Researcher: The target is VapC, the tRNA(fMet)-specific endonuclease of a Treponema type II toxin-antitoxin system.

Target sequence: MKYFLDTNVIIDALKDKTELLRSHFEKVNSTDIYIPSIVIAELEYGALHSSNYERNKSLYELFIKEFAVIPFDRQCCESYGRIRQKLSEKGLVIGSNDMLIAATSITYSAVLVTHNVREFSRIDGLVVEDWLK

Starting nanobody: QVQLVESGGGLVQAGGSLRLSCAASGFLFSINVNHWYRQAPGKEREWVAAIIAAISIAHYADSVKGRFTISRDNAKNTVYLQMNSLKPEDTAVYYCNVVTGFLDEENYDYWGQGTQVTVSS

Backbone model:
């Protein structure tokens, strides 16, 4: 089973939010955990936007170093188009980066780990888990 | 007041083992990342190991990989460095470092006073 981490999960792990998050990480092999490249882009922006770029970049780099990165590549483009079209037909809006992350997760048949279950649940075919529960 | 107290240093023969401890107190929130650094006489401080508290994932410098193990007791806010198969090159003052805060949180960087490790040939 592949698990793709959303940005908010990584942020909360680095802030050491709860024992629930630790327990989930302990139950899953690190080789089954992947980080979408769009998530890394969001972390880089977060570090640049912060008051201490070098410190915050070093912290998130330390986290992602352990896990494989999954790029948003050519294969993901078809899932993205389908997701965006279906949301448009329903009159629903989700963030542009969230659509890219969801497309990556669907393309590789992964479980998306996120705290933002309400937004991602709007996407058909996406399997979502919230590790704060 | 935030304090980091290192202990467990000393003199040991090559091939021996030591266990360093770093007890943290006075923190109002969880510790994010723990590091060990070391500094030999006349050399720059070098990174040795890190552990991310929330996920218990450890990282090591190539020079200590397979010989040293970093671990953490979250209930005690204490980090350990188990040093096995010690070499004279491991002789240094070992420093505990705690990094707190991420992104829009205030970043703080705390250091212990260090503990001497001396490995005799």
């Amino acid at each position: 089973m592949k698990y793709f981490l959303d940005t908010n999960v990584i942020i909360d792990a680095l802030k050491d939010k709860t024992e629930l998050l630790r327990s989930h990480f302990e139950k899953v092999n690190s080789t089954d955990i992947y980080i979408p490249s769009i998530v890394i882009a969001e972390l880089e922006y977060g570090a640049l936007h912060s008051s201490n770029y070098e410190r915050n970049k070093s912290l998130y780099e330390l986290f992602i170093k352990e896990f494989a990165v999954i790029p948003f590549d050519r294969q993901c483009c078809e899932s993205y188009g389908r997701i965006r079209q279906k949301l448009s037909e329903k009159g629903l809006v989700i963030g542009s980066n969230d659509m890219l992350i969801a497309a990556t997760s669907i393309t590789y048949s992964a479980v998306l780990v996120t705290h933002n279950v309400r937004e991602f649940s709007r996407i058909d075919g996406l399997v979502v888990e919230d590790w704060l529960k | 007041q935030v304090q980091l107290v290192e202990s467990g240093g000393g003199l040991v023969q090559a091939g021996g083992s030591l266990r360093l401890s770093c007890a943290a107190s006075g923190f109002l929130f969880s510790i994010n990342v723990n590091h060990w650094y070391r500094q030999a006489p006349g050399k720059e401080r070098e990174w040795v190991a890190a552990i991310i508290a929330a996920i218990s994932i450890a990282h090591y410098a190539d020079s200590v990989k397979g010989r040293f193990t970093i671990s953490r007791d979250n209930a005690k806010n204490t980090v350990y460095l188990q040093m096995n198969s010690l070499k004279p090159e491991d002789t240094a003052v070992y420093y505990c470092n705690v990094v707190t805060g991420f992104l829009d949180e205030e970043n703080y960087d705390y250091w212990g006073q260090g503990t001497q490790v001396t490995v005799s040939s």

Numbering is sequential along each chain, with no antibody scheme. How does the nanobody sit?

Modeller: All structures and effects here are computed, from comparisons of predicted interfaces, and none is measured. The nanobody covers a mostly helical surface. Its CDR2 isoleucines lie against the target's Phe25, Leu62, Phe63 and Phe67, while CDR1 reaches the target's Leu14 and Asp16. From CDR3, Phe102 and Leu103 settle around the target's Ile11 and Asn56, and Asp104 and Asp109 form salt bridges with the target's Lys15 and Arg55, respectively.

Researcher: What does Phe102Leu/Leu103Val do in CDR3?

Modeller: Predicted affinity falls sharply. The binder's Phe102 normally nestles among the target's Ile11, Leu14, Asn56, Leu59 and Tyr60, with Leu103 beside it against Ile11, Gly46 and Asn56. The mutant cannot be placed reliably. Both edits shrink a hydrophobic side chain and may leave this patch underfilled, but their effects can't be separated.

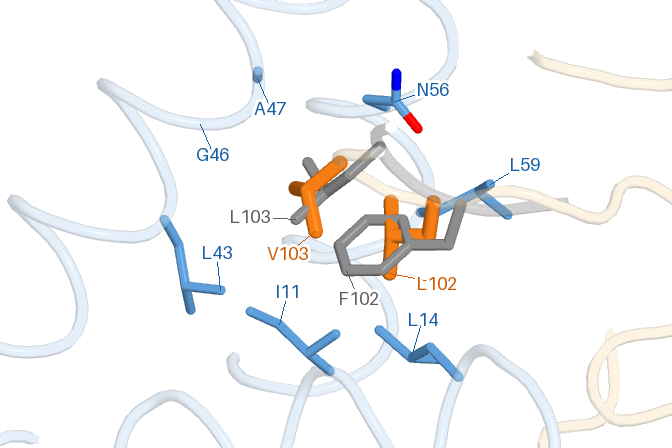
Phe102Leu/Leu103Val near the target's Ile11, Leu14, Asn56 and Leu59, with old side chains gray, new ones orange and target residues blue. In every panel, a dashed line is a polar contact in that particular model; a bond that most other predictions lack is treated as absent in the text.

Researcher: And Ala53Tyr/His59Asp, in CDR2?

Modeller: Computed binding holds steady. The binder's Asp59 forms a salt bridge with the target's Lys65 but gives up histidine's hydrogen bond to the Leu62 backbone. Tyr53 lacks alanine's backbone hydrogen bond to the target's Arg22, although the binder's Ser56 now bonds to that arginine. Gains and losses may cancel, and the starting design remains the incumbent.

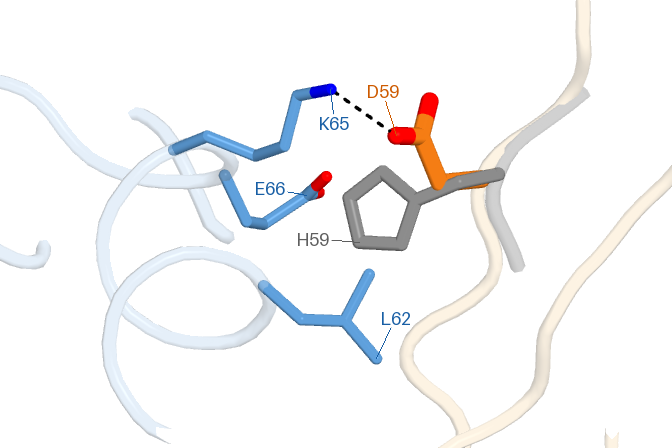
His59Asp beside the target's Leu62, Lys65 and Glu66.

Researcher: What about Ser30Pro/Asn32Thr in CDR1?

Modeller: Predicted affinity rises, and this mutant becomes the incumbent. The binder's Asn32 hydrogen-bonds to the target's Leu14 backbone, whereas Thr32, with its methyl group, rests against Leu14 and Leu59. Pro30 has less contact with the target's Asp16 than serine does, but may stiffen the loop. The binder's Ile52 and Ile57 also reach the target's Leu14 and Phe63, respectively. Closer hydrophobic contact is a plausible cause, though neither edit can take the credit alone.

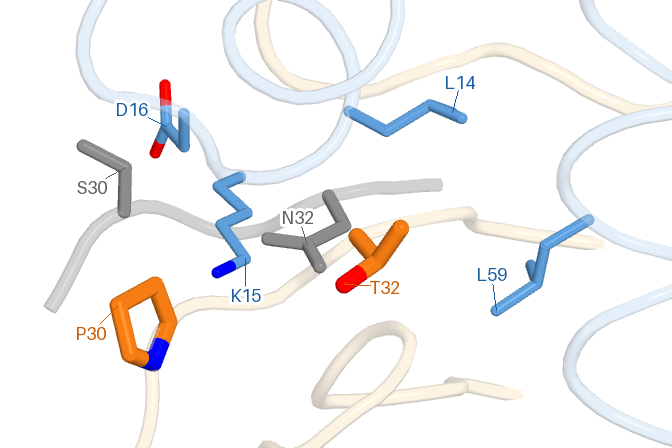
Ser30Pro/Asn32Thr with the target's Leu14, Lys15, Asp16 and Leu59.

Researcher: With those carried forward, how does Asn107Ala fare?

Modeller: It is predicted to be harmless, but no gain, so the incumbent stays. Alanine at this CDR3 position still touches the target's Arg55 and loses the hydrogen bond to Asn56. The backbones of the binder's Thr100 and Gly101 pick up hydrogen bonds to Arg55, which may compensate.

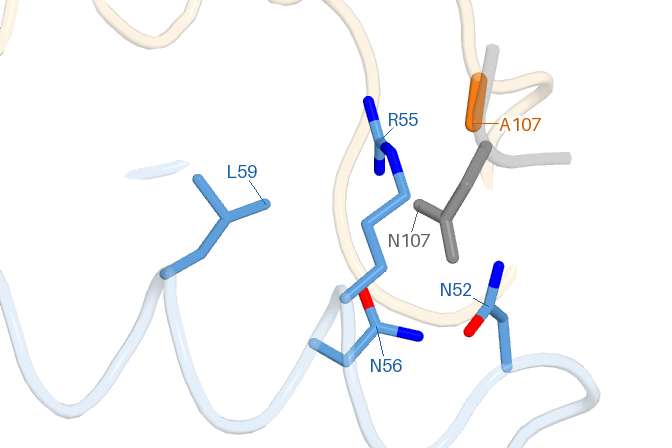
Asn107Ala near the target's Asn52, Arg55, Asn56 and Leu59.

Researcher: And Ile31Leu/Val99Ile?

Modeller: Computed binding goes down. In CDR1, either side chain at 31 only grazes the target's Asp16. In CDR3, the longer Ile99 keeps valine's contact with the target's Leu59 and adds Arg55. However, the binder's Thr32 loses the target's Leu59 and its Ile57 loses Phe63, suggesting a shift in seating that either edit could cause.

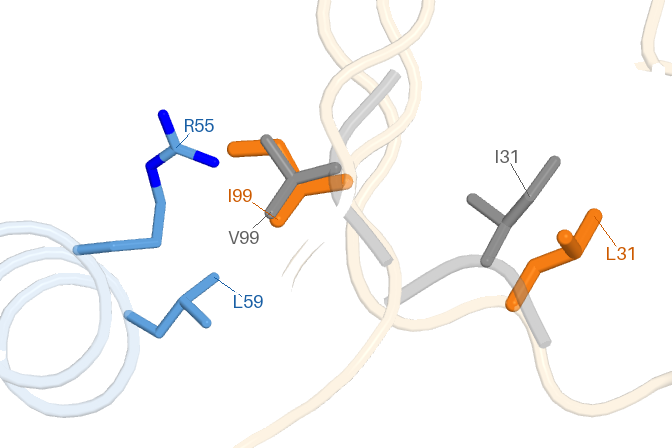
Ile31Leu/Val99Ile, with the target's Arg55 and Leu59.

Researcher: What happens with Tyr108Pro?

Modeller: Predicted affinity is essentially unchanged, and the edit isn't kept. Tyrosine and proline both lie at the fringe of the target's Arg55, so this CDR3 ring probably contributes little. The binder's Glu105 trades contact with the target's Lys15 for a backbone hydrogen bond to Ser51.

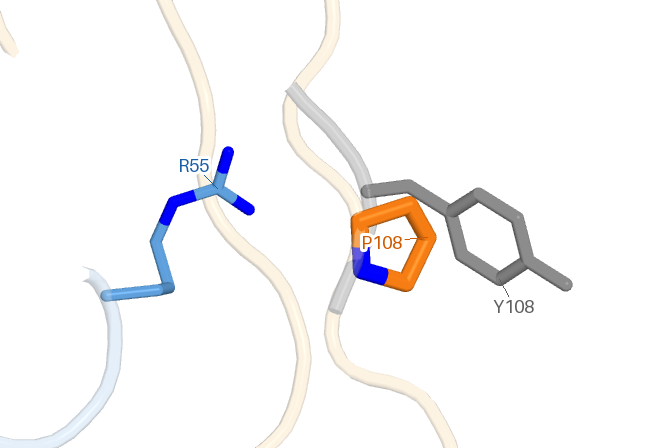
Tyr108Pro beside the target's Arg55.

Researcher: And Val33Tyr, in CDR1?

Modeller: That is expected to reduce affinity. Valine sits against the target's Leu59 and Leu62. Tyrosine keeps both, adds Leu14 and hydrogen-bonds to the backbone of Leu59 and Phe63. Yet the binder's Thr32, Ala50 and Ile52 each lose contact with one of those leucines. The large ring seems to make its own contacts at its neighbours' expense.

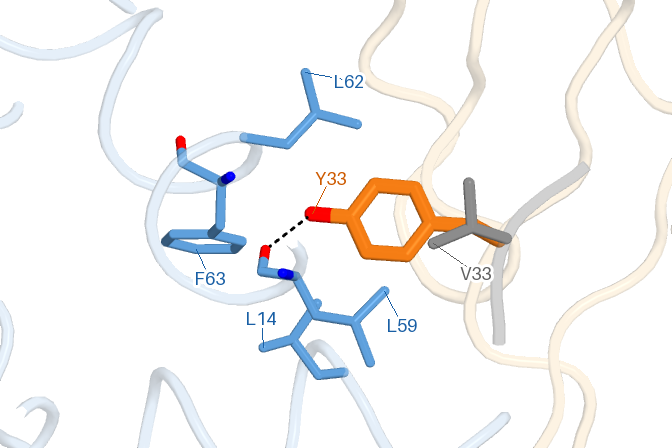
Val33Tyr among the target's Leu14, Leu59, Leu62 and Phe63.

Researcher: How about Gly101Ile?

Modeller: Predicted affinity is far lower. The binder's glycine only brushes the target's Leu59, yet with isoleucine no dependable binding arrangement emerges. Direct contacts don't explain this. Glycine allows backbone angles that other residues resist, and CDR3 may need those to position Phe102 and Leu103.

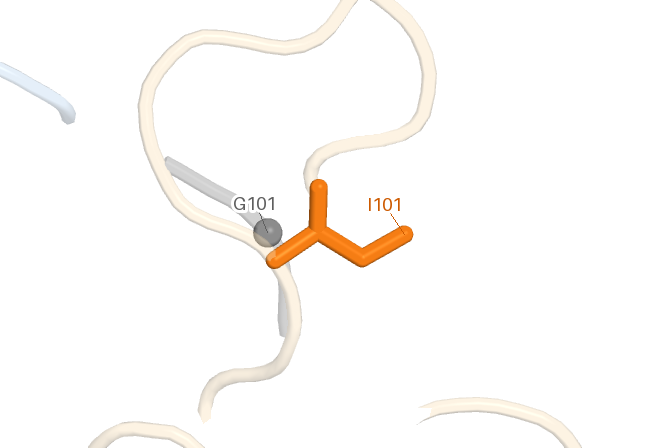
Gly101Ile, with no target residue close enough to be drawn.

Researcher: What does Glu105Val/Asp109Asn do?

Modeller: Computed binding hardly moves, leaving the incumbent in place. With these CDR3 charges removed, Val105 has little of glutamate's contact with the target's Lys15, and Asn109 loses the salt bridge to Arg55. The binder's Leu103 gains the target's Ala47, while its Arg72 comes near the like-charged Lys17. Neither acid appears essential in this setting.

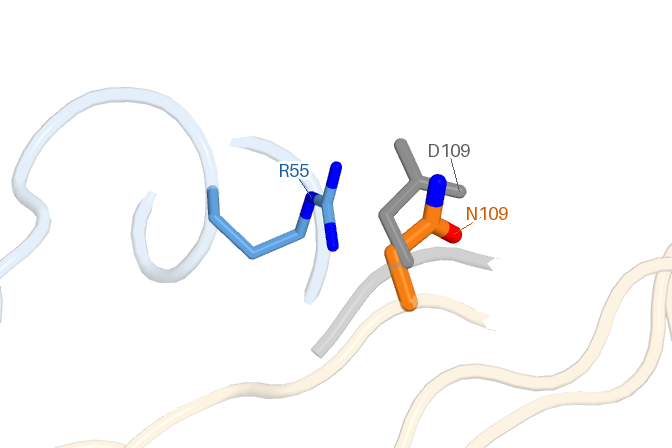
Asp109Asn beside the target's Arg55.

Researcher: And Ile57His/Gly101Leu?

Modeller: Predicted affinity drops steeply, and the complex has no trustworthy placement. The binder's Ile57 normally lies against the target's Phe63, Glu66 and Phe67, which a more polar histidine might suit less well. But replacing Gly101 could account for the whole loss, given the isoleucine result, so this says little about position 57.

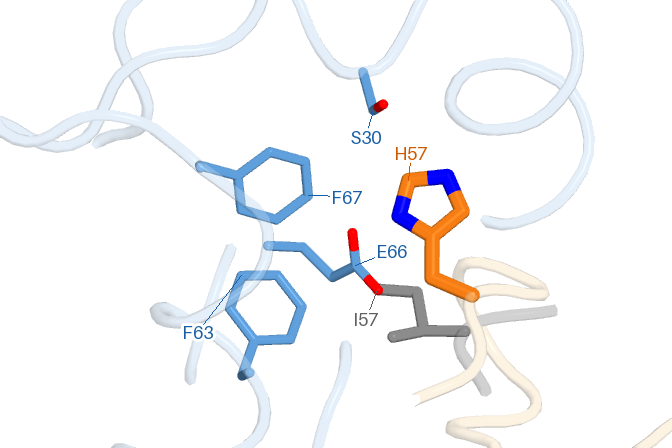
Ile57His near the target's Phe63, Glu66 and Phe67.

Researcher: What about Ala50Phe/His59Ile in CDR2?

Modeller: The pair is predicted to be very harmful. The binder's Phe50 touches only the target's Leu62, as alanine does, despite its bulk. Ile59 retains the target's Lys65 but loses Leu62, including the backbone hydrogen bond, and Glu66. The binder's Ile57 also leaves the target's Phe63. Crowding at 50 or lost polarity at 59 could be responsible, though the aspartate mutant gives up that same hydrogen bond without a net cost.

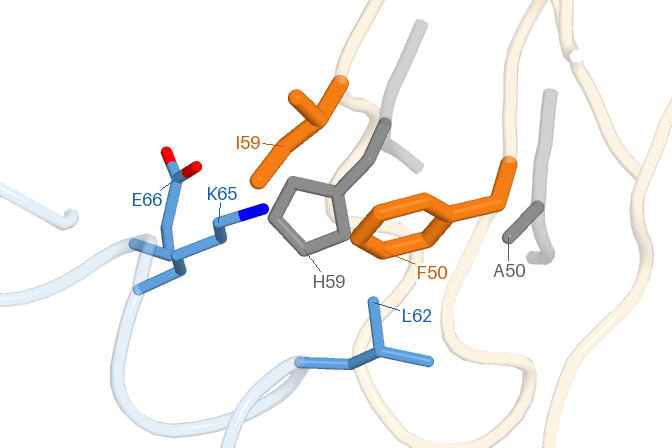
Ala50Phe/His59Ile with the target's Leu62, Lys65 and Glu66.

Researcher: How does Phe102Leu/Glu105Arg come out?

Modeller: Computed binding goes down heavily, with no reliable docked structure. Leucine removes the aromatic ring from the target's Ile11, Leu14 and Tyr60 patch, and arginine puts a positive charge where glutamate meets the target's Lys15. Both mutants containing Phe102Leu fare this way, which casts suspicion on it, but it never appears alone and repulsion may contribute here.

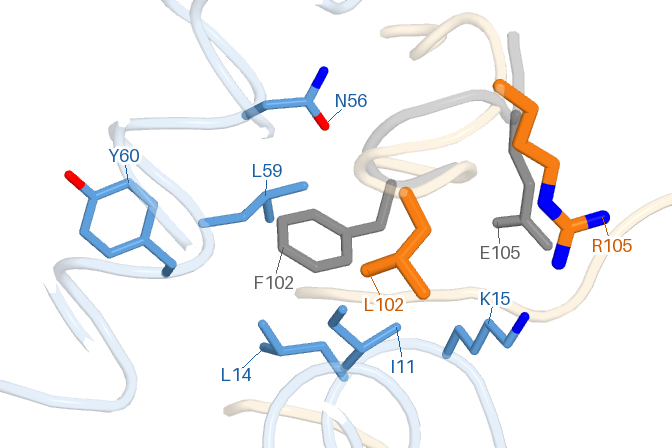
Phe102Leu/Glu105Arg near the target's Ile11, Leu14, Lys15 and Tyr60.

Researcher: And Val99Ile by itself?

Modeller: Predicted affinity stays level, and valine is retained. Isoleucine again touches the target's Leu59 and Arg55, this time without costing contacts elsewhere. The earlier decline therefore probably comes from Ile31Leu or from the combination.

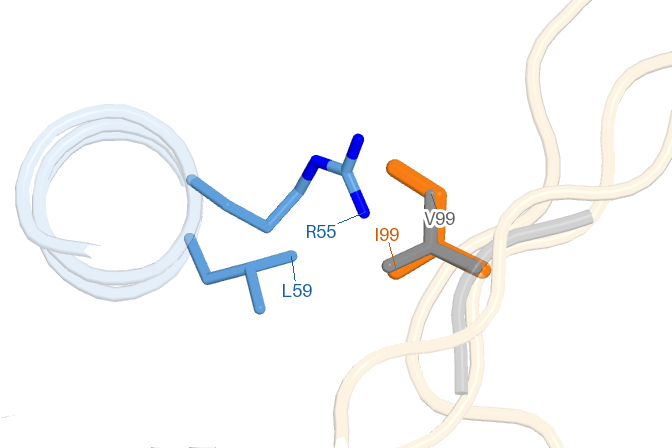
Val99Ile beside the target's Arg55 and Leu59.

Researcher: What does Ala53Gln do?

Modeller: Predicted affinity is lower. Glutamine touches the target's Asp16, but the binder's backbone at 53 and 54 no longer hydrogen-bonds to the target's Arg22. Size alone is a poor explanation, since the mutant with tyrosine here holds level. That one gains a substitute bond to Arg22, so losing the arginine without replacement may be what matters.

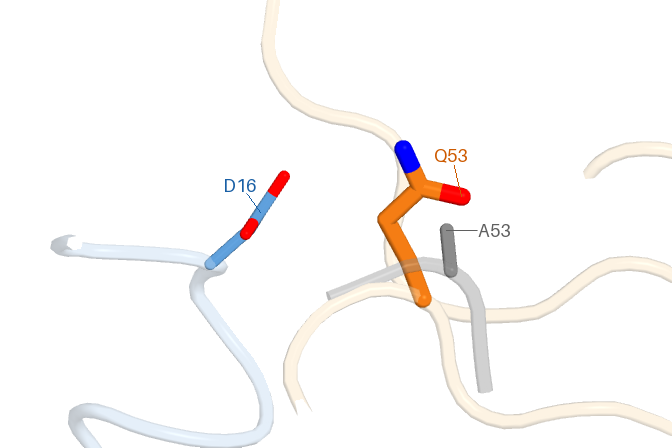
Ala53Gln next to the target's Asp16.

Researcher: And Asn107Glu?

Modeller: Computed binding goes up, making this the incumbent. Glutamate keeps asparagine's hydrogen bond to the target's Asn56 and adds a salt bridge to Arg55. The binder's Thr100 backbone also bonds to Arg55, and its Asp104 engages the target's Ser50 and Ser51, though a few contacts elsewhere loosen. As alanine here makes no difference, the added charge is the likely benefit.

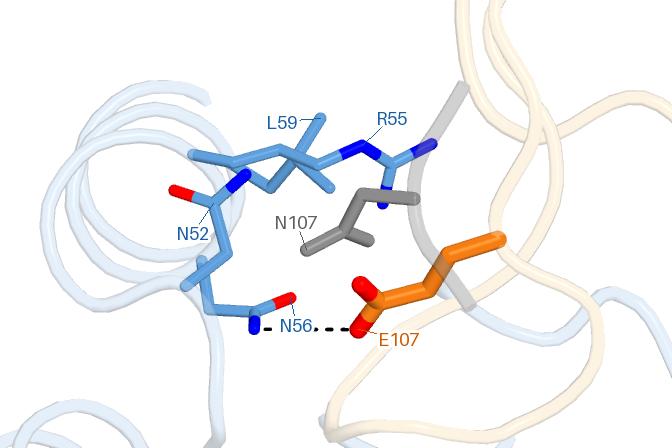
Asn107Glu with the target's Asn52, Arg55, Asn56 and Leu59.

Researcher: Which design is best overall?

Modeller: The one carrying Ser30Pro/Asn32Thr/Asn107Glu. Its predicted affinity is far higher than the starting design's, although confidence in the modelled interface is only moderate.

Final sequence: QVQLVESGGGLVQAGGSLRLSCAASGFLFPITVNHWYRQAPGKEREWVAAIIAAISIAHYADSVKGRFTISRDNAKNTVYLQMNSLKPEDTAVYYCNVVTGFLDEEEYDYWGQGTQVTVSS

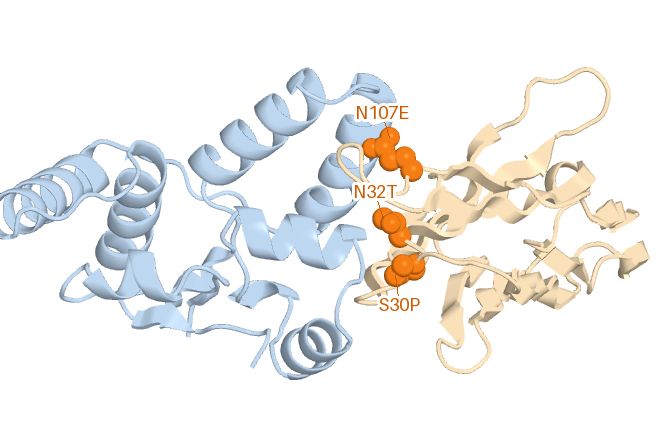
The whole final complex, with the target pale blue, the binder pale orange and side chains that differ from the start as orange spheres.

Researcher: So what does this target want from a binder?

Modeller: The predictions favor a snug hydrophobic centre with acidic residues at its edge. In CDR3, they favor keeping Gly101, then Phe102 and Leu103 to fill the patch around the target's Ile11, with glutamate at 107 facing the target's Arg55 and Asn56. In CDR1, they favor Pro30 and Thr32 together, plus compact Val33 against the target's Leu59 and Leu62. CDR2 contributes isoleucines at 52, 55 and 57 to the target's phenylalanine-rich patch, and Ala53 for its backbone bond to the target's Arg22.

Binder positions 99, 108 and 109 seem to have some latitude. The predictions argue against bulky replacements for Gly101, tyrosine at 33, glutamine at 53, shrinking the 102–103 pair and combining Phe50 with Ile59. Above all, a side chain's new contacts need weighing against those its neighbours lose.